Designing a minibinder for bacterial NADH-quinone oxidoreductase subunit C

Target sequence: MTVAEILKKEFPESFISEHHDYGDETVFIQKSNIVTVMRFLKYDARTSFEQLLDLCGVDYQGETPRFEVVYHLYSLSKKKRLRIRVKVDETDLKINTIIPVWEIADWFEREAWDMYGIYFEGHPNLKRLLTWEGFVGHPLRKDYPVNKRQPIPEPLDIV

Starting binder sequence: GKLLLILEFYYKGKLLNRRRYYIDDDGKLYMTYEAFPPDEYYYSNIEPKFYYYENSDYYYFPRH

Here is the predicted structure of the unmutated complex.
């Protein structure tokens, strides 16, 4: 039974679709139940995805929903990879944090917030990771102005 | 593209994830990603490392 078949059976209201590009299983899940689905994927004996390898944002400018969060999961015990894709609409650009499932998500979620403006609800310290506190905008968005330069604050302004 | 920053995440000295941030010839920021599946479980104590590449024409990533 594939992971997609398990998720479709166990979470029929969250499951959207799946594909197997290049041998890697990929499943689209609705955002509204993401923490429950992720906890299931980690702890259920049929899935056992102990590790979050990556979490990143994607901007599909021109599409609705415009944004996506992509999760790369790994089962060390089963030696299996899984990609989870979750669409996030521009007009409600938020999703629940998955830190309760994998603590490394803390860093990845701050990066995605910084770069794309995707808000992670329940994150205990959702601050920019790479830019600075007063930085305006989200520089990995496709409509972020090319060659825009924002002066880095003087050290005294950072205190 | 011109490399601006490498961000890496480590668990007990083992590299888990690497991001490279670049500026292309049009001045647009982009990022590439690599993941390194671990040979052991990890839970916490993830350590970030930042490698800054100097470019006076671009002001994205202050040193931490």
């Amino acid at each position: 039974m594939t992971v997609a078949e398990i998720l479709k059976k166990e979470f029929p209201e969250s499951f959207i679709s799946e594909h197997h590009d290049y041998g890697d299983e990929t499943v689209f899940i609705q955002k509204s139940n993401i923490v429950t689905v992720m906890r299931f994927l980690k702890y259920d004996a049929r899935t056992s995805f102990e590790q979050l390898l990556d979490l990143c944002g994607v901007d599909y400018q021109g599409e609705t929903p415009r944004f996506e969060v992509v999760y790369h999961l790994y089962s060390l015990s089963k030696k299996k990879r899984l990609r989870i894709r979750v669409k996030v609409d521009e007009t409600d650009l938020k999703i629940n944090t998955i830190i309760p499932v994998w603590e490394i998500a803390d860093w990845f979620e701050r990066e995605a917030w910084d770069m794309y403006g995707i808000y992670f609800e329940g994150h205990p310290n959702l601050k920019r990771l790479l830019t600075w506190e007063g930085f305006v905008g989200h520089p990995l968005r496709k409509d972020y102005p090319v060659n825009k330069r924002q002066p880095i604050p003087e050290p005294l302004d950072i205190v | 593209g011109k490399l601006l920053l490498i961000l890496e995440f480590y668990y007990k000295g083992k590299l888990l994830n690497r991001r490279r941030y670049y500026i292309d010839d049009d001045g647009k920021l982009y990022m590439t990603y690599e993941a390194f599946p671990p040979d052991e479980y990890y839970y916490s104590n993830i350590e970030p490392k930042f490698y800054y590449y100097e470019n006076s024409d671009y002001y994205y990533f202050p040193r931490h």

The site on subunit C includes a strand bearing Leu53 and Asp54, a helical surface with Ile104, Trp107, Phe108 and Glu111, and loops between Arg128 and Ile152. The 64-residue binder meets it with four strands, a middle loop and a C-terminal tail.

All structures and binding effects described here are computed, and none is measured. Each round mutates the parent sequence, the best design so far, and mutations are carried forward only where stated.

Round 1. Q: What does Y58F/P62H do?

A: Predicted binding is essentially unchanged. In the binder's tail, Pro62 rests against target Thr131, Trp132 and Ile152, whereas histidine keeps the Trp132 contact and forms a backbone hydrogen bond with target Leu130. Binder position 58 gives up only marginal contacts, so gains and losses may cancel.

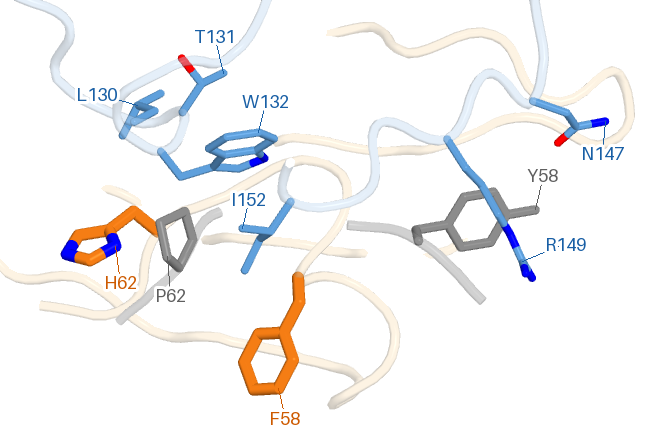
P62H and Y58F, with old side chains in gray and new ones in orange, near target Leu130, Trp132 and Arg149 in blue. Here and below, any dashes link polar atoms that lie close in one sampled model; the text follows the consensus of the predictions, so the two can differ.

Round 2. Q: How does F9Y/Y58R fare?

A: It is about level with the parent sequence by the score. On the binder's first strand, Tyr9 preserves phenylalanine's contacts with target Trp107 and Phe108 and adds a hydrogen bond to Glu111. Binder Arg58 brings positive charge near target Arg149, possibly offsetting that gain.

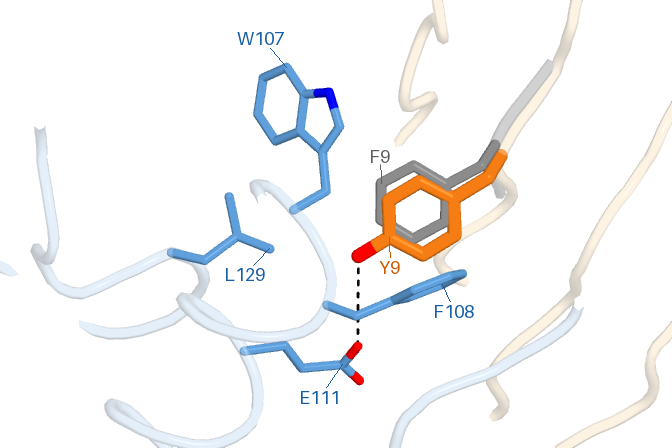
F9Y beside target Trp107, Phe108 and Glu111.

Round 3. Q: What follows from Y59S/Y60W?

A: Predicted binding stays about the same. Binder Trp60 lies against target Phe135, Pro139 and Tyr144, as tyrosine does. The small Ser59 largely gives up tyrosine's contacts with target Arg149 and Ile152, but a new salt bridge from binder Glu54 to that arginine may compensate.

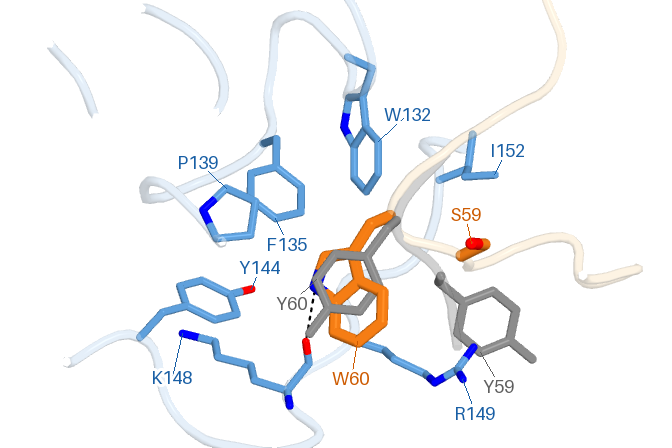
Y60W and Y59S with target Phe135, Pro139, Tyr144 and Arg149.

Round 4. Q: What is the effect of G27I/D57S?

A: Predicted binding is reduced. Binder Ile27, on the third strand, reaches target Val146 and Asn147, which glycine only grazes. However, binder position 57 loses its backbone hydrogen bond to target Arg149, and binder Tyr21 loses contact with target Met115. That hydrogen bond also disappears without penalty in rounds 2 and 3, so its loss alone is a poor explanation.

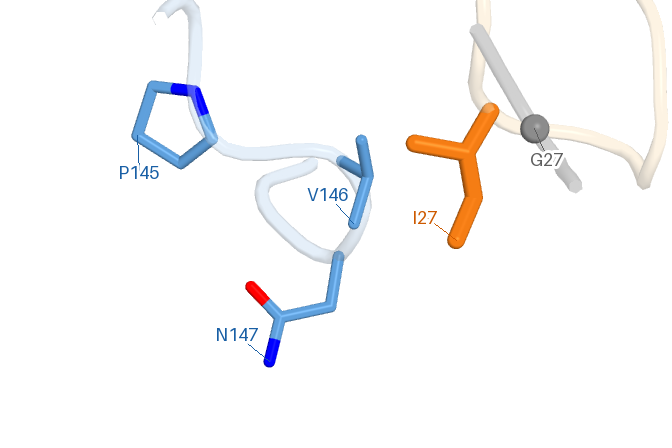
G27I next to target Pro145, Val146 and Asn147.

Round 5. Q: How does G27T/Y41N compare?

A: By the model, it is about as likely to bind as the parent sequence. Binder Thr27 settles against target Val146. In the middle loop, Asn41 keeps tyrosine's contact with target Glu50 but exchanges the one with Leu76 for a hydrogen bond to Gln51, apparently an even trade.

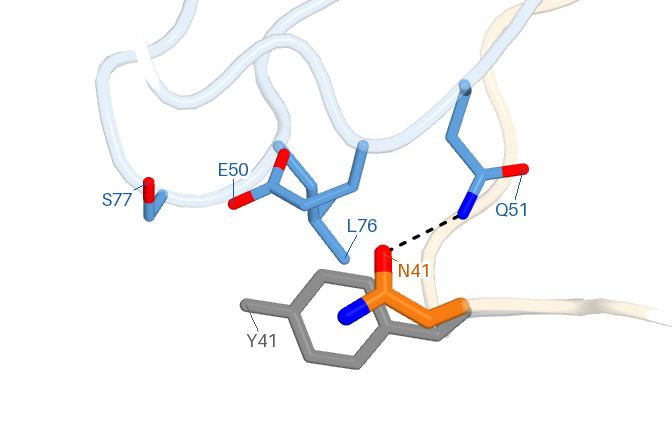
Y41N among target Glu50, Gln51 and Leu76.

Round 6. Q: What happens with N17H/A35G?

A: Predicted binding is weaker. Binder His17 retains asparagine's hydrogen bonds to target Asp54 and the Leu53 backbone, while Gly35 lacks the methyl group that touches target Leu53. Glycine may also loosen the binder's third strand, though neither mutation is tested alone.

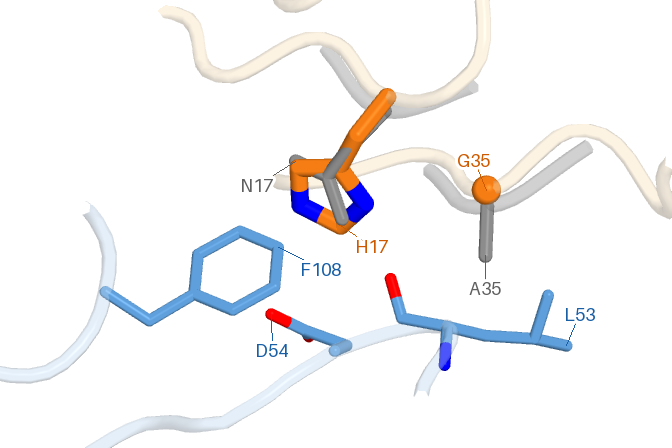
N17H and A35G with target Leu53, Asp54 and Phe108.

Round 7. Q: Where does Y33T/P62K leave the design?

A: Predicted binding is improved, and both mutations enter the parent sequence. On the binder's third strand, Thr33 keeps tyrosine's contact with target Asp54 and adds a hydrogen bond to it. Binder Lys62 gives up proline's contact with target Ile152 but pairs backbone to backbone with Leu130, despite the like charge of target Arg110 nearby. His62 makes the same bond without a net gain in round 1, so that bond may not be the whole reason.

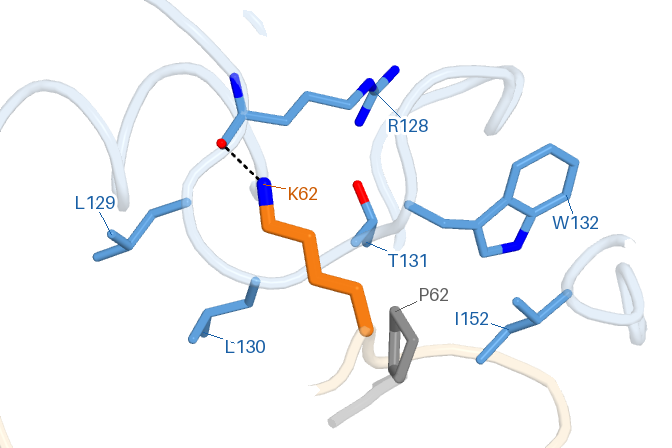
P62K alongside target Leu130, Thr131, Trp132 and Ile152.

Round 8. Q: What does L5W/F9I bring?

A: The design is far inferior by the score. Binder Trp5 touches target Leu130, as leucine does. Ile9 keeps the contact with target Phe108 but reaches Ile104 instead of Trp107, and binder Ile46 also loses Trp107. Disrupted aromatic packing is a plausible cause, though extra bulk at position 5 could contribute.

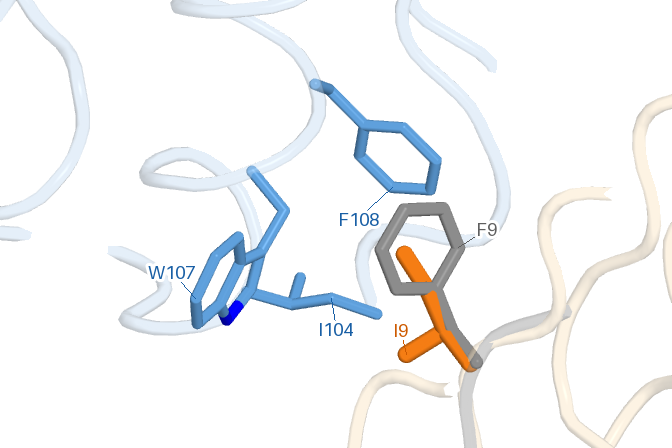
F9I with target Ile104, Trp107 and Phe108.

Round 9. Q: How does the design respond to K28R/Y59N?

A: Predicted binding is stronger, and this becomes the parent sequence. Where binder Tyr59 leans on target Arg149, Asn59 hydrogen-bonds to the Gln150 backbone, touches Ile152 and bonds through its own backbone to Trp132. Binder Tyr60 also gains a backbone bond with target Trp132, and Arg28 meets target Val146 more fully than lysine does. A better-anchored tail may explain the gain, but the mutations share the credit.

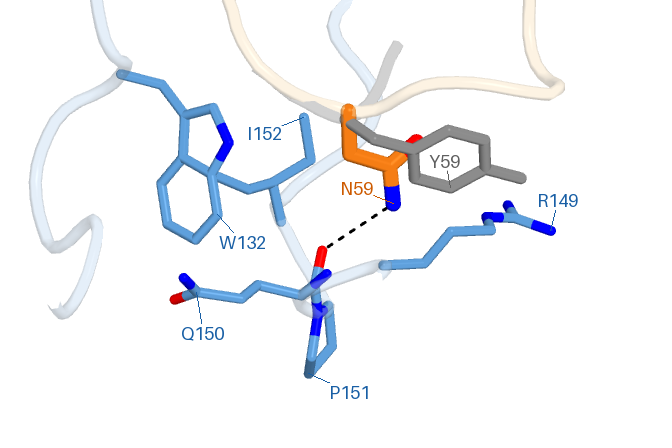
Y59N near target Trp132, Arg149, Gln150 and Ile152.

Round 10. Q: What comes of D57E/N59H?

A: The design is less likely to bind, by the model. The pose shifts, and neither new residue holds a lasting contact. The hydrogen bonds of binder Asn59 vanish, and Tyr60 comes away from target Trp132, Phe135 and Pro139, suggesting that the larger side chains unsettle the tail.

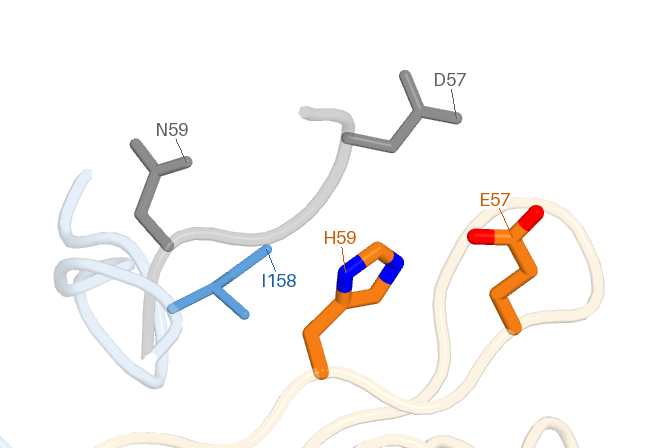
N59H and D57E with target Ile158, the old binder laid onto the new pose.

Round 11. Q: What does R19Y/K62R do?

A: It reduces predicted binding. On the binder's second strand, Arg19 forms salt bridges with target Asp54 and Glu111 and a hydrogen bond to the Leu55 backbone. Neutral tyrosine hydrogen-bonds to Asp54 but cannot replace the charge pairing, and binder Thr33 loses its hold on that aspartate. Binder Arg62 reproduces lysine's contacts, which points toward position 19 without proving it responsible.

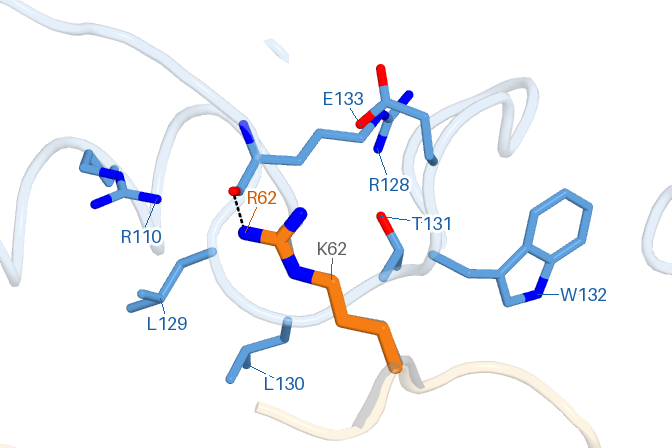
K62R beside target Arg110, Arg128, Leu130 and Trp132.

Round 12. Q: How does R19W/L29A fare?

A: Predicted binding is much weaker. Binder Trp19 lies against target Phe108 and Glu111 without arginine's salt bridges, and Ala29 scarcely reaches target Pro139 and Leu140, which leucine covers. Losing charge pairing and hydrophobic contact together may explain the size of the drop.

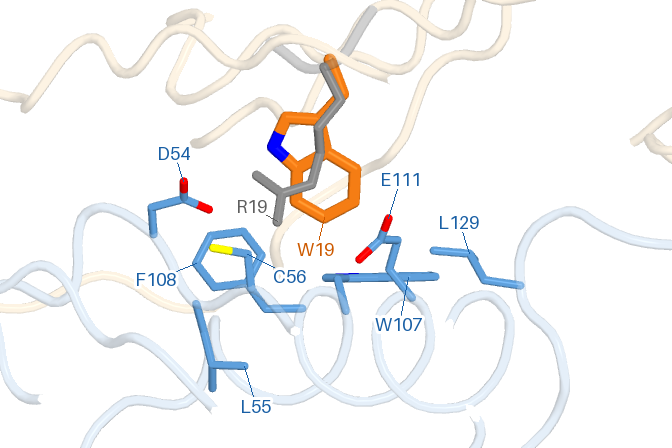
R19W with target Asp54, Leu55, Phe108 and Glu111.

Round 13. Q: What is the result of L7I/K62R?

A: The score places it below the parent sequence. Binder Ile7 touches target Leu130 more than leucine does, and Arg62 adds a hydrogen bond to the target Leu129 backbone, so the local contacts do not explain the decline. Farther away, binder Pro38 and Tyr43 lose hydrogen bonds to target Gln51 and Leu52, respectively.

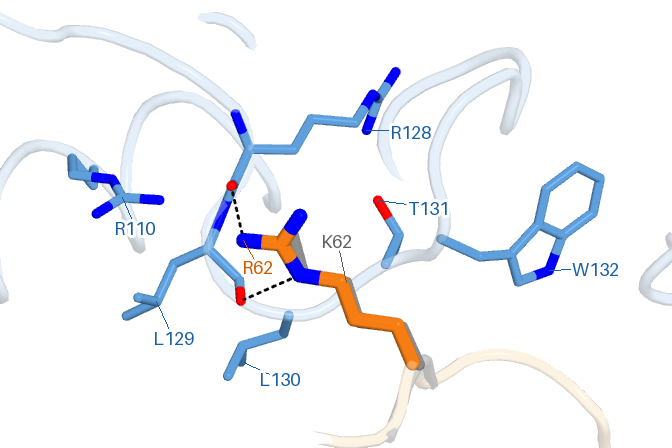
K62R near target Arg110, Arg128, Leu129 and Leu130.

Round 14. Q: What happens with R19L/P38H?

A: Predicted binding is reduced. Binder Leu19 still touches target Glu111 but offers no charge to it or to Asp54. Binder His38 keeps proline's backbone hydrogen bond to target Gln51 while losing the packing there. The missing salt bridges are a likely cause, consistent with rounds 11 and 12.

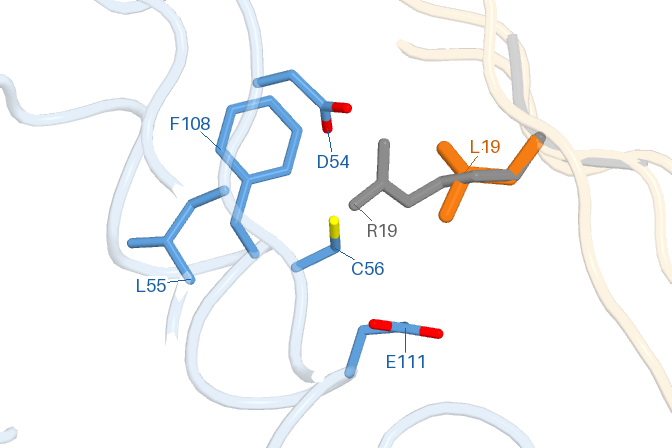
R19L beside target Asp54, Phe108 and Glu111.

Round 15. Q: How does L7R/P38F compare?

A: Predicted binding is about unchanged. Binder Arg7 turns leucine's glancing contacts into a salt bridge with target Glu111 and packing against Leu130, while Phe38 keeps only the backbone bond to target Gln51. Losses elsewhere, including the hydrogen bond from binder Thr33 to target Asp54, may cancel the gain.

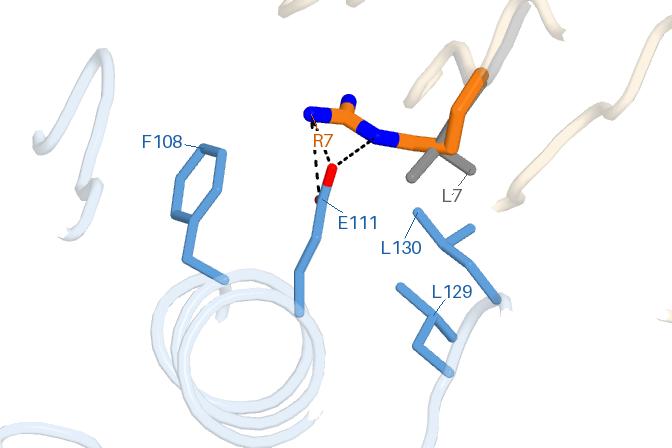
L7R among target Phe108, Glu111 and Leu130.

Round 16. Q: What follows from N59W/F61K?

A: The model makes binding less likely. Binder Trp59 trades asparagine's hydrogen bonds for contacts with target Met115, Thr131, Phe135 and Pro139, apparently displacing binder Tyr60. Lys61 replaces phenylalanine's packing against target Leu130 with hydrogen bonds to the Arg128 and Leu130 backbones, close to positively charged Arg110. The rearranged tail seems to fit less well.

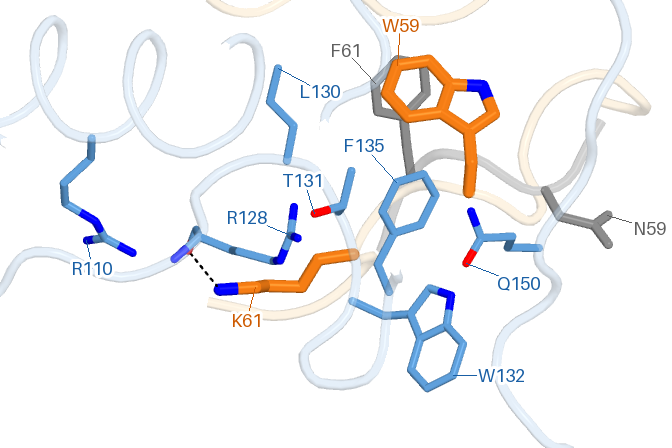
N59W and F61K with target Arg110, Leu130, Trp132 and Phe135.

Round 17. Q: What is the effect of R28L/F61G?

A: Predicted binding is weaker. Binder Leu28 touches target Val146 as arginine does, but Gly61 loses phenylalanine's contact with target Leu130. Binder Asn59 and Tyr60 also lose their backbone bonds to target Trp132, suggesting that the ring helps hold the tail in place.

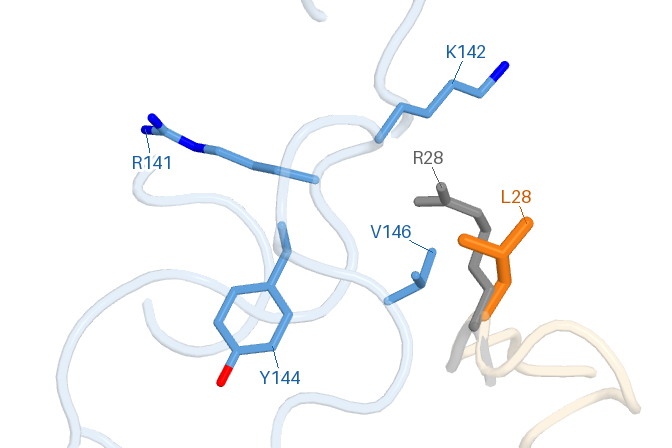
R28L near target Lys142, Tyr144 and Val146.

Round 18. Q: What does N45Y/R63I bring?

A: The design is inferior by the score. Binder Tyr45 loses asparagine's backbone hydrogen bond to target Glu103, while position 63 has no lasting contact with either side chain. Binder Pro38 also loses its bond to target Gln51, so a shifted middle loop may be responsible.

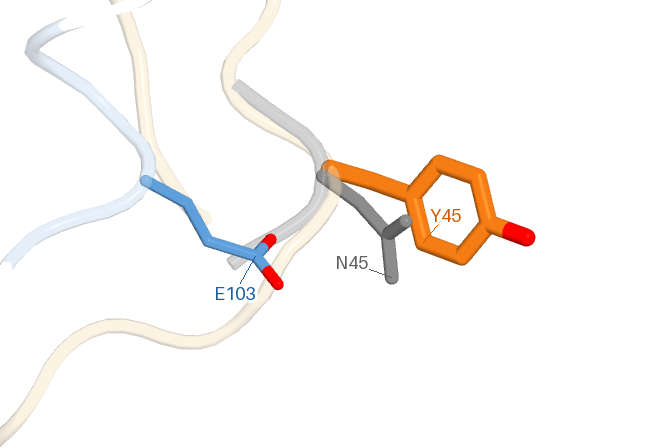
N45Y with target Glu103.

The best design comes from round 9 and carries K28R/Y33T/Y59N/P62K. It is far superior to the start by the score, and its interface is predicted with confidence.

Final binder sequence: GKLLLILEFYYKGKLLNRRRYYIDDDGRLYMTTEAFPPDEYYYSNIEPKFYYYENSDYNYFKRH

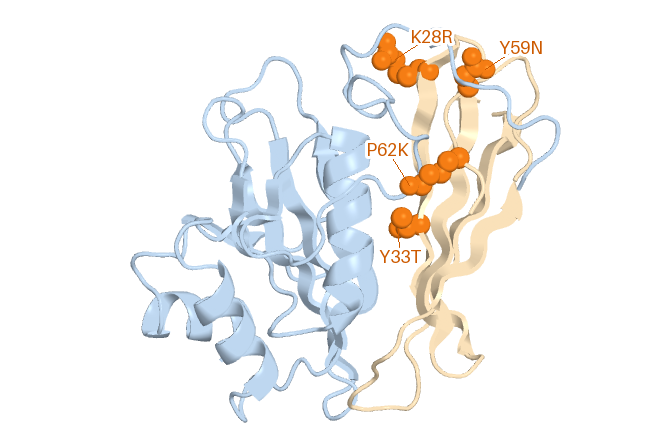
The final complex, with the target in pale blue, the binder in pale orange and side chains that differ from the start as orange spheres.

What does this target want from a binder? At the acidic patch of target Asp54 and Glu111, the predictions favor a positively charged binder Arg19, supported by hydrogen bonds from Tyr21 and Thr33. Around it they favor an aromatic ring at binder position 9 against target Trp107 and Phe108, and nonpolar binder Leu29 and Ala35 against target Leu140 and Leu53, respectively. In the binder's tail they favor a small polar Asn59, aromatic residues at 60 and 61, and Lys62, an arrangement that allows backbone hydrogen bonds to target Leu130 and Trp132.

The predictions disfavor uncharged replacements for binder Arg19, isoleucine at 9, glycine at 35 or 61, arginine at 62, and bulky rings in place of Asn45 or Asn59. Because every mutation is tried with a partner, each of these preferences is an inference.